Scientist: This site on the Algoriphagus thiol-disulfide isomerase, or thioredoxin, is mostly loops, mixing aromatic rings, exposed backbone and positive charges. How does a binder cover the greasy parts while satisfying the polar ones?

The target is: MIKTIFSVGSFLLISLSSPGQNFGFESQGPPDNSSFPQFDYATIDGDSVSSKDLADKIVIVNIWFVGCSGCKQEEPYLRKVTELYQNDEDIVFLGFCMTKPERIKRYLKKNGEIGYKNISLGREEVKEKFGVVLSPTHFLIKNGVLMGKLTAPIIPELKTLDWFEDEIRKLKN

The starting 82-residue minibinder is: MKELVRKSIKILEDNPELPFETLIDIILDEINKELQQMEDNGLEETDDYDDLQKFKLIMEYAKEKGKTNDDIVLALKVFFGV

Predicted complex (target, then binder):
């Protein structure tokens, strides 16, 4: 059957385009190579994080929420990446989490830290300011410029972990 | 909650000739009934409720953008790991 041949071959070649592949839907967020929307937030632990303080950094944003199935799938792989960079002062991992602060804290206490600094945001602000309604969505930002985005789980099965690791390495150079 | 997603995938796969808005509205109606049942039982602060809200958003987005049944099935599989 012709369908079988195309299905098998096409998964590795269904690269519909570069990173940010369409997994049913386009990746959401600001345009690539645009200035990332400015922000000035407090983390759930009370620390200040702002675009001004991060202007010379690599910033990795994960837009997620507690209970998100796709977000749960990627957690072990995100943890692998944050552990690799845990002593790198030039890169910051931020979670924009659409869950109330105390529930985020309970989740992380029960399931382990992922290595992102979490900010609790409302869904309406995330939609209006960042253009995101689907989770997980990942932003790779360097010097305040959006360098890459992906709306899909970061997992080996989708090749999105390879993309994530490769893009971060590129930004480090 | 994954069971409801799998049932919805089956509805989309089994009825390619039905109007896509009809299929989406059937799925949204089931999602909204489940959300309401969970709200009536005080279950708004559960993982299942939040993931069901995501499911609703996926279906609403698909309807707004005029996605095909195949696009929706792919997205449901990707975002819910089914």
């Amino acid at each position: 059957m012709i369908k079988t041949i195309f299905s098998v071959g096409s998964f590795l070649l269904i690269s519909l385009s570069s990173p940010g592949q369409n997994f049913g839907f386009e990746s959401q967020g600001p345009p690539d190579n645009s200035s990332f929307p400015q922000f000035d937030y407090a983390t759930i632990d009370g620390d200040s994080v702002s675009s001004k303080d991060l202007a010379d950094k690599i910033v990795i944003v994960n837009i997620w929420f507690v209970g998100c199935s796709g977000c749960k799938q990627e957690e072990p792989y995100l943890r692998k990446v944050t552990e690799l960079y845990q002593n790198d002062e030039d890169i910051v991992f931020l979670g924009f989490c659409m869950t109330k602060p105390e529930r985020i804290k309970r989740y992380l206490k029960k399931n382990g830290e992922i290595g992102y600094k979490n900010i609790s945001l409302g869904r309406e602000e995330v939609k209006e300011k960042f253009g995101v309604v689907l989770s997980p969505t990942h932003f790779l930002i360097k010097n305040g410029v959006l360098m890459g985005k992906l709306t899909a789980p970061i997992i080996p099965e989708l090749k999105t972990l390879d993309w994530f690791e490769d893009e971060i390495r590129k930004l480090k150079n | 909650m994954k069971e409801l997603v799998r049932k919805s995938i089956k509805i989309l796969e089994d009825n390619p000739e039905l109007p896509f808005e009809t299929l989406i509205d059937i799925i949204l109606d089931e999602i909204n009934k489940e959300l309401q049942q969970m709200e009536d039982n005080g279950l708004e602060e559960t993982d299942d409720y939040d993931d069901l809200q995501k499911f609703k958003l996926i279906m609403e987005y698909a309807k707004e953008k005029g996605k095909t049944n195949d696009d929706i099935v792919l997205a449901l599989k990707v975002f819910f790991g089914v």

Colleague: We can compare each variant with the baseline, the best design so far. All structures and binding effects here are model predictions, and experiments might show something different.

Scientist: Binder Glu45, in a loop, forms a salt bridge with target Lys100. Does Glu45Gly damage binding?

Colleague: It does; predicted binding suffers greatly, and no reliable bound arrangement emerges. Glycine removes the charge and may loosen the loop.

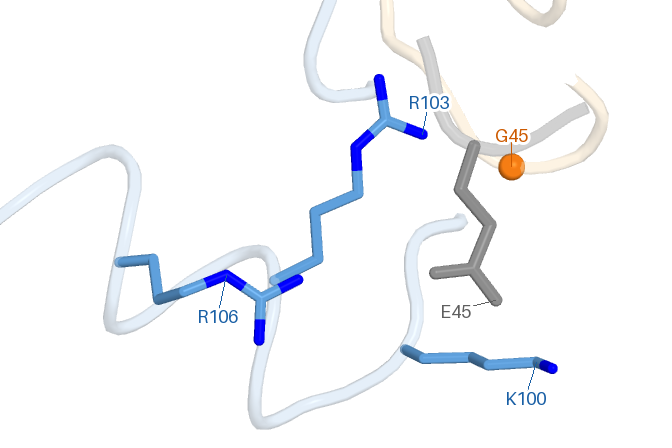
Glu45Gly overlaid on the baseline pose, with the old side chain gray, the new residue orange, and target Lys100, Arg103 and Arg106 blue. Here and below, any dashes link polar atoms that lie close in one sampled model; a bond that most other predictions lack is treated as absent in the text.

Scientist: In binder helix 3, Asp50 rests against target Phe65 and pairs with Arg103. Would Asp50Ala disrupt binding?

Colleague: No, it enhances predicted binding and enters the baseline. Alanine gives up the salt bridge but still meets Phe65, which may prefer a methyl neighbour to a carboxylate.

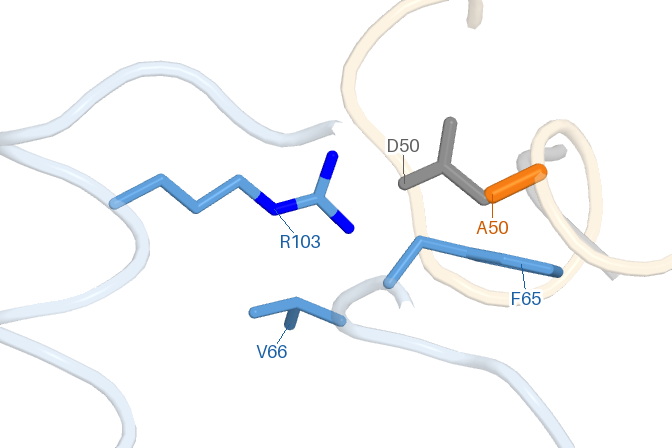
Asp50Ala with target Phe65, Val66 and Arg103.

Scientist: Asp71, in binder helix 4, lies against target Gly24. After Asp71Asn, does binding go down?

Colleague: No, it stays about level in the prediction, so Asp71 remains. Asparagine keeps that contact, suggesting the charge is dispensable. Elsewhere, binder Thr46 and Leu57 reach target Arg103 and Arg123 respectively, without evident benefit.

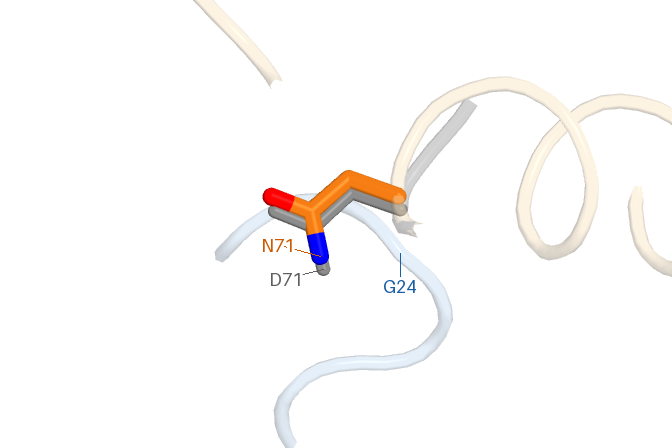
Asp71Asn with target Gly24.

Scientist: In helix 3, Asp47 touches target Gly67 and forms salt bridges with Lys72 and Arg103. In helix 4, Ala75 meets target Phe25. Is Asp47Asn+Ala75Arg expected to increase affinity?

Colleague: No; a large decrease is expected, with no dependable pose. Lost charge pairing or a bulky arginine crowding Phe25 could each be responsible.

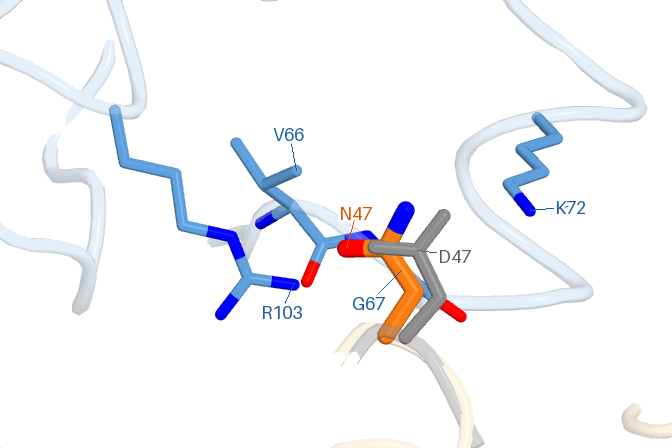
Asp47Asn overlaid on the baseline pose, with target Val66, Gly67, Lys72 and Arg103.

Scientist: Tyr61 in helix 3 contacts target Phe25 and Leu134, while Leu74 in helix 4 contacts target Phe23 and Gly24. Is Tyr61Phe+Leu74Trp an improvement?

Colleague: No, a large predicted regression. Phe61 keeps its partners and adds target Glu26 and Val133, but Trp74 holds only Phe23. Binder Ile58, Asp71 and Val78 lose target Leu134, Gly24 and Phe23 respectively. Tryptophan's bulk may displace its neighbours, though the missing tyrosine hydroxyl could also matter.

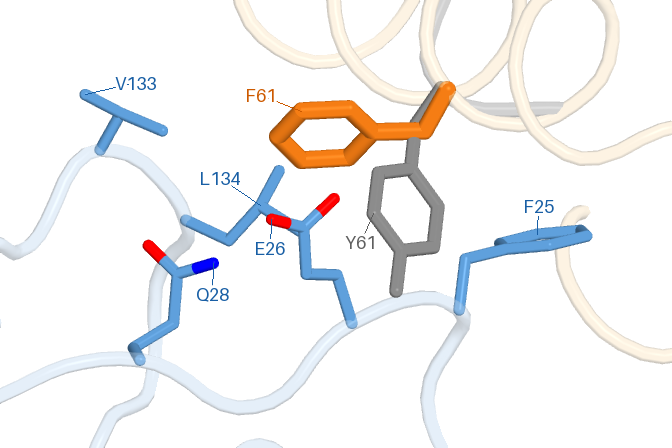
Tyr61Phe, with the baseline binder overlaid on the variant's pose, beside target Phe25, Glu26, Gln28, Val133 and Leu134.

Scientist: Val78 in helix 4 sits among target Phe23, Pro153 and Leu158. Characterise the effect of Val78Met.

Colleague: Strongly unfavourable: modelled binding suffers. Methionine trades target Leu158 for Ala152, and binder Leu74 loses Phe23. Binder Phe79 leaves Ala152 and gains target Leu134 and a hydrogen bond to Ser69. The longer chain seems to upset the local fit.

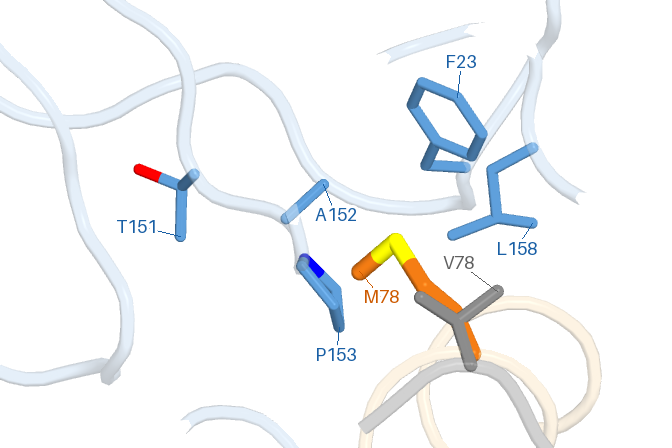
Val78Met with target Phe23, Thr151, Ala152, Pro153 and Leu158.

Scientist: Ile58 in helix 3 touches target Phe25 and Leu134. Phe79 in helix 4 covers target Ser135, Pro136, Thr151 and Ala152, with a backbone-to-backbone hydrogen bond to Gly70. Assess whether Ile58Ala+Phe79Leu damages binding.

Colleague: It doesn't; predicted binding improves greatly, and both substitutions join the baseline. Ala58 only grazes its former partners, while Leu79 keeps the backbone bond and now meets Phe25. Binder Lys54 gains a hydrogen bond to the target's Ser135 backbone, Ala75 reaches target Gly24, and Val78 exchanges target Pro153 for Ala152. Smaller side chains may let the helices settle better, but neither substitution can be credited alone.

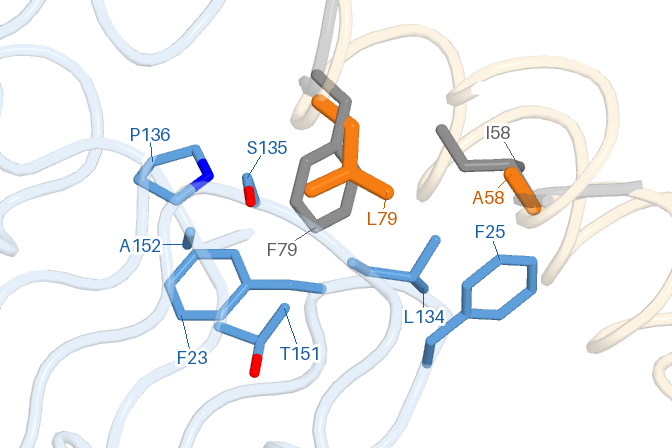
Ile58Ala+Phe79Leu with target Phe23, Phe25, Leu134, Ser135, Pro136, Thr151 and Ala152.

Scientist: Binder Asp71 still lies against target Gly24. Would Asp71Ser disrupt binding?

Colleague: No, computed binding looks undisturbed, and the baseline stands. Serine hydrogen-bonds to the Gly24 backbone, perhaps merely replacing a bond to water.

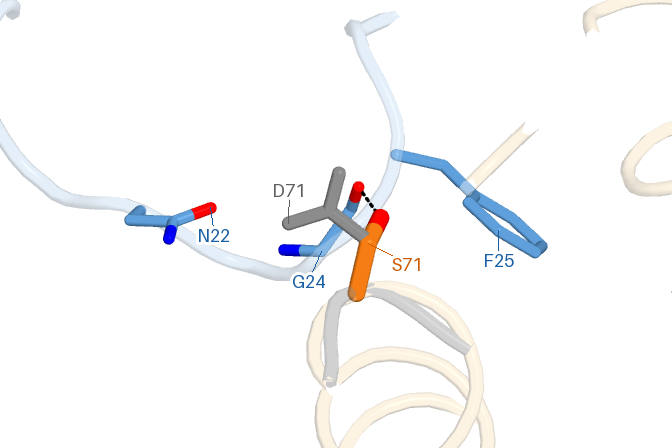
Asp71Ser with target Asn22, Gly24 and Phe25.

Scientist: Binder Asp47 now touches target Gly67 and pairs with Arg103. One helical turn along, Asp51 contacts target Cys68 and Ser69, hydrogen-bonding to that serine's backbone and side chain. Does binding fall after Asp47Tyr+Asp51Ser?

Colleague: Yes, it is predicted to fall steeply, leaving no trustworthy pose. Tyrosine cannot form the salt bridge, and serine may be too short for the hydrogen bonds; their separate costs are unknown.

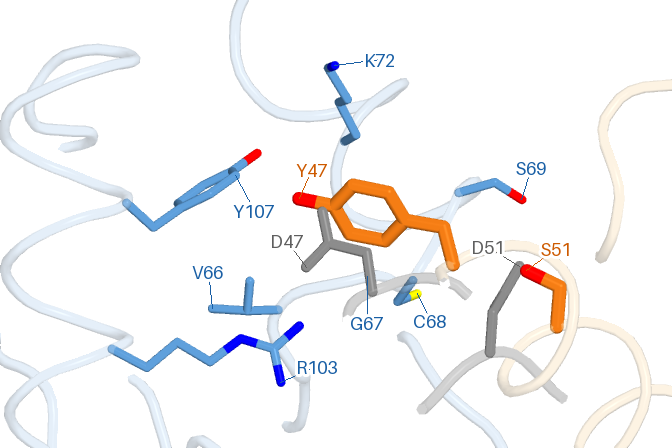
Asp47Tyr+Asp51Ser with target Val66, Gly67, Cys68, Ser69, Lys72, Arg103 and Tyr107.

Scientist: Leu57 in helix 3 leans on target Arg123. Is Leu57Ile expected to increase affinity?

Colleague: No; essentially no change is expected, so leucine stays. Isoleucine adds target Val133, while binder Glu45 loses a backbone hydrogen bond to target Arg103. Either hydrophobic isomer seems adequate.

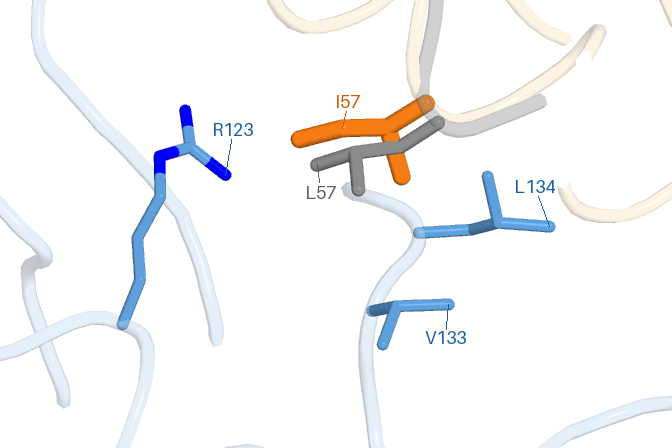
Leu57Ile with target Arg123, Val133 and Leu134.

Scientist: In the baseline, Glu45 has that bond and its salt bridge to target Lys100, while Phe80 in helix 4 brushes target Ser69. Does Glu45Gln+Phe80Tyr represent an improvement?

Colleague: No, a severe regression in predicted binding, with the binder's placement uncertain. As with glycine, losing the charge at 45 is a plausible cause, but the new tyrosine hydroxyl may contribute.

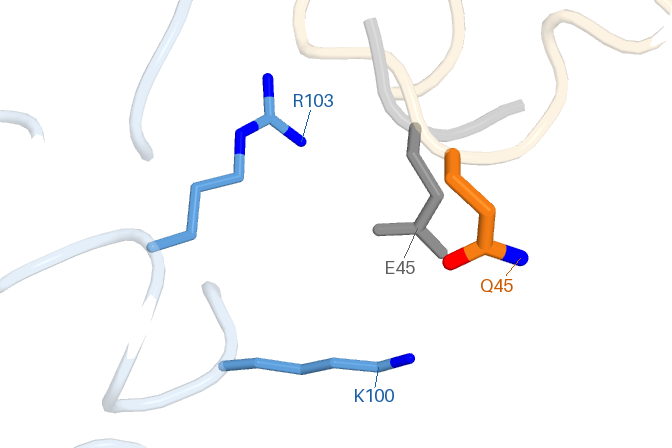
Glu45Gln overlaid on the baseline pose, with target Lys100 and Arg103.

Scientist: Lys54 in helix 3 contacts target Phe65 and Cys68 and hydrogen-bonds to the Ser135 backbone. How would you characterise Lys54His?

Colleague: Favourable: modelled binding improves, making this the baseline. Histidine keeps Phe65 and the hydrogen bond, releases Cys68, and nestles against target Leu134 and Ser135. Its compact ring probably suits this partly nonpolar space, although binder Glu45 loses its backbone bond to target Arg103.

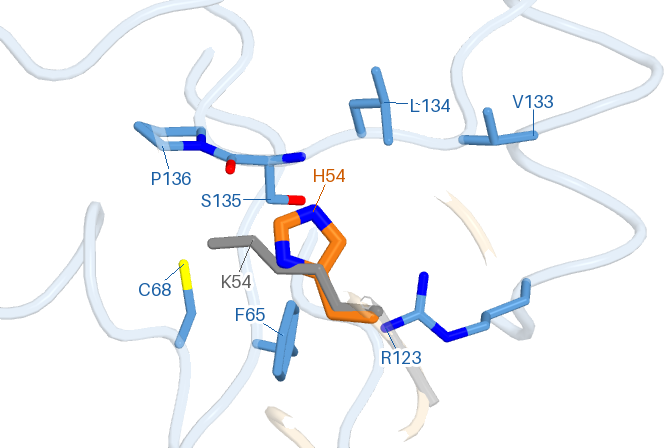
Lys54His with target Phe65, Cys68, Arg123, Val133, Leu134, Ser135 and Pro136.

Scientist: Binder Glu45 now only skims target Lys100 and Arg103, and Asp29 in helix 2 has no lasting target contact. Does Asp29Glu+Glu45Asp damage binding?

Colleague: It doesn't; predicted binding is stable, and neither is carried forward. Glu29 stays off the interface, and Asp45 just brushes Arg103. Negative charge near this basic patch may matter more than a particular salt bridge.

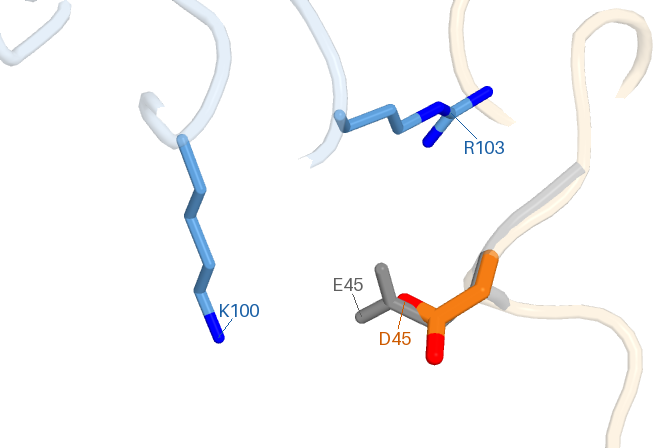
Glu45Asp with target Lys100 and Arg103.

Scientist: Thr46, in the binder loop, makes a backbone hydrogen bond to target Arg103; Lys77 in helix 4 has no consistent target partner. Would Thr46Tyr+Lys77Met disrupt binding?

Colleague: No, it looks undisturbed in the model, and the baseline holds. Tyr46 only grazes Arg103, and Met77 finds no steady partner. Binder Glu45 picks up a backbone bond to Arg103, possibly compensating.

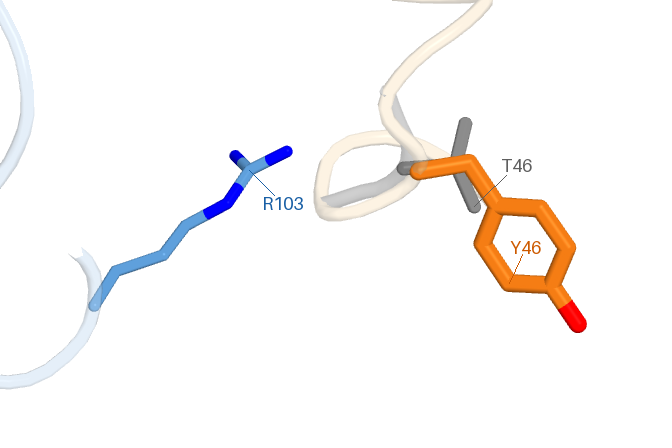
Thr46Tyr with target Arg103.

Scientist: Ile72 in helix 4 rests on target Phe25. Does binding drop with Ile72Met?

Colleague: No, it is computed to stay level, so isoleucine remains. Methionine keeps that contact, and binder Leu79 regains its own with Phe25. Either greasy side chain apparently serves.

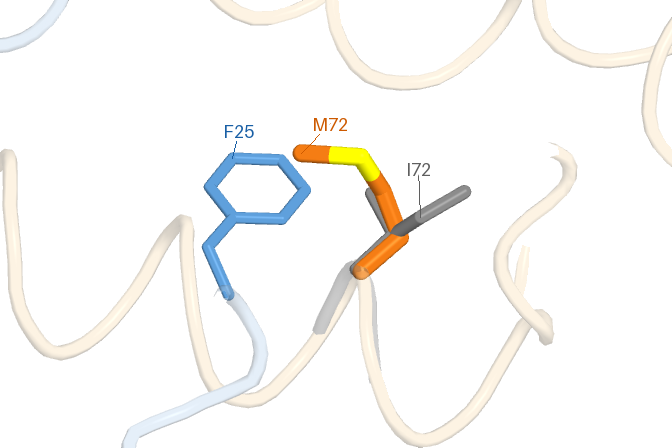
Ile72Met with target Phe25.

Scientist: The binder's terminal Met1 lightly touches target Ser69. His54 contacts target Phe65, Leu134 and Ser135, bonding to the latter's backbone. Is Met1Thr+His54Asp expected to raise affinity?

Colleague: No; a decrease is expected. Thr1 has no stable contact, Asp54 retains only Phe65, and binder Asp51 loses target Cys68. Unlike lysine or histidine, a carboxylate cannot donate a hydrogen bond, which may explain the decline, though position 54 is not isolated here.

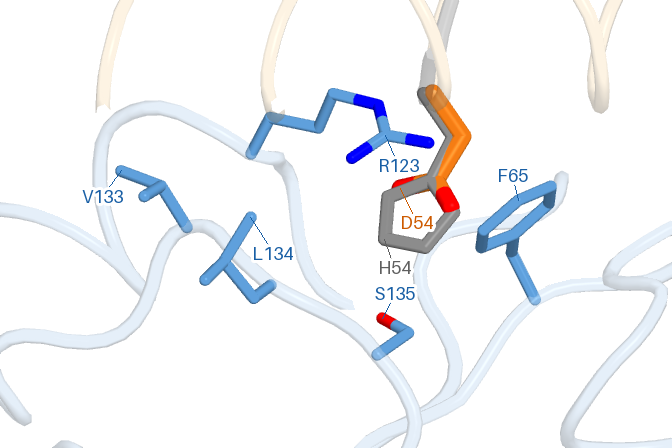
His54Asp with target Phe65, Arg123, Val133, Leu134 and Ser135.

Scientist: Which design ranks best overall?

Colleague: Asp50Ala+Lys54His+Ile58Ala+Phe79Leu, which has a confidently modelled interface and is predicted to bind far better than the start.

Its sequence is: MKELVRKSIKILEDNPELPFETLIDIILDEINKELQQMEDNGLEETDDYADLQHFKLAMEYAKEKGKTNDDIVLALKVLFGV

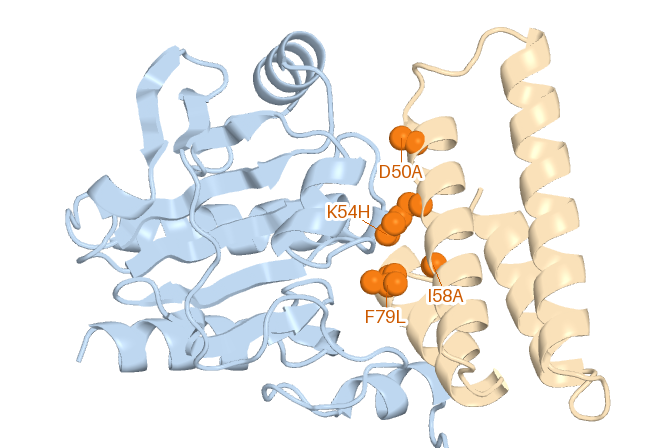
The final complex, with the target pale blue, the binder pale orange, and side chains differing from the start as orange spheres.

Scientist: What does this target want from a binder?

Colleague: The predictions favour acidic binder residues at 45 and 47, facing target Lys100, Lys72 and Arg103, and Asp51 hydrogen-bonding to target Ser69. Beside target Phe65, they prefer alanine at binder position 50 and histidine at 54, which also bonds to the target's Ser135 backbone.

Around target Phe23 and Phe25, they favour modestly sized hydrophobic side chains at binder positions 72, 74, 75 and 78, alongside Tyr61, with the smaller Ala58 and Leu79 taken together. Binder positions 57, 71 and 72 tolerate the mild substitutions tried.

They argue against glycine at 45 and methionine at 78. From paired substitutions, and so less certainly, they also discourage removing the acids at 47 and 51, adding bulk at 74 or 75, and placing an acid at 54.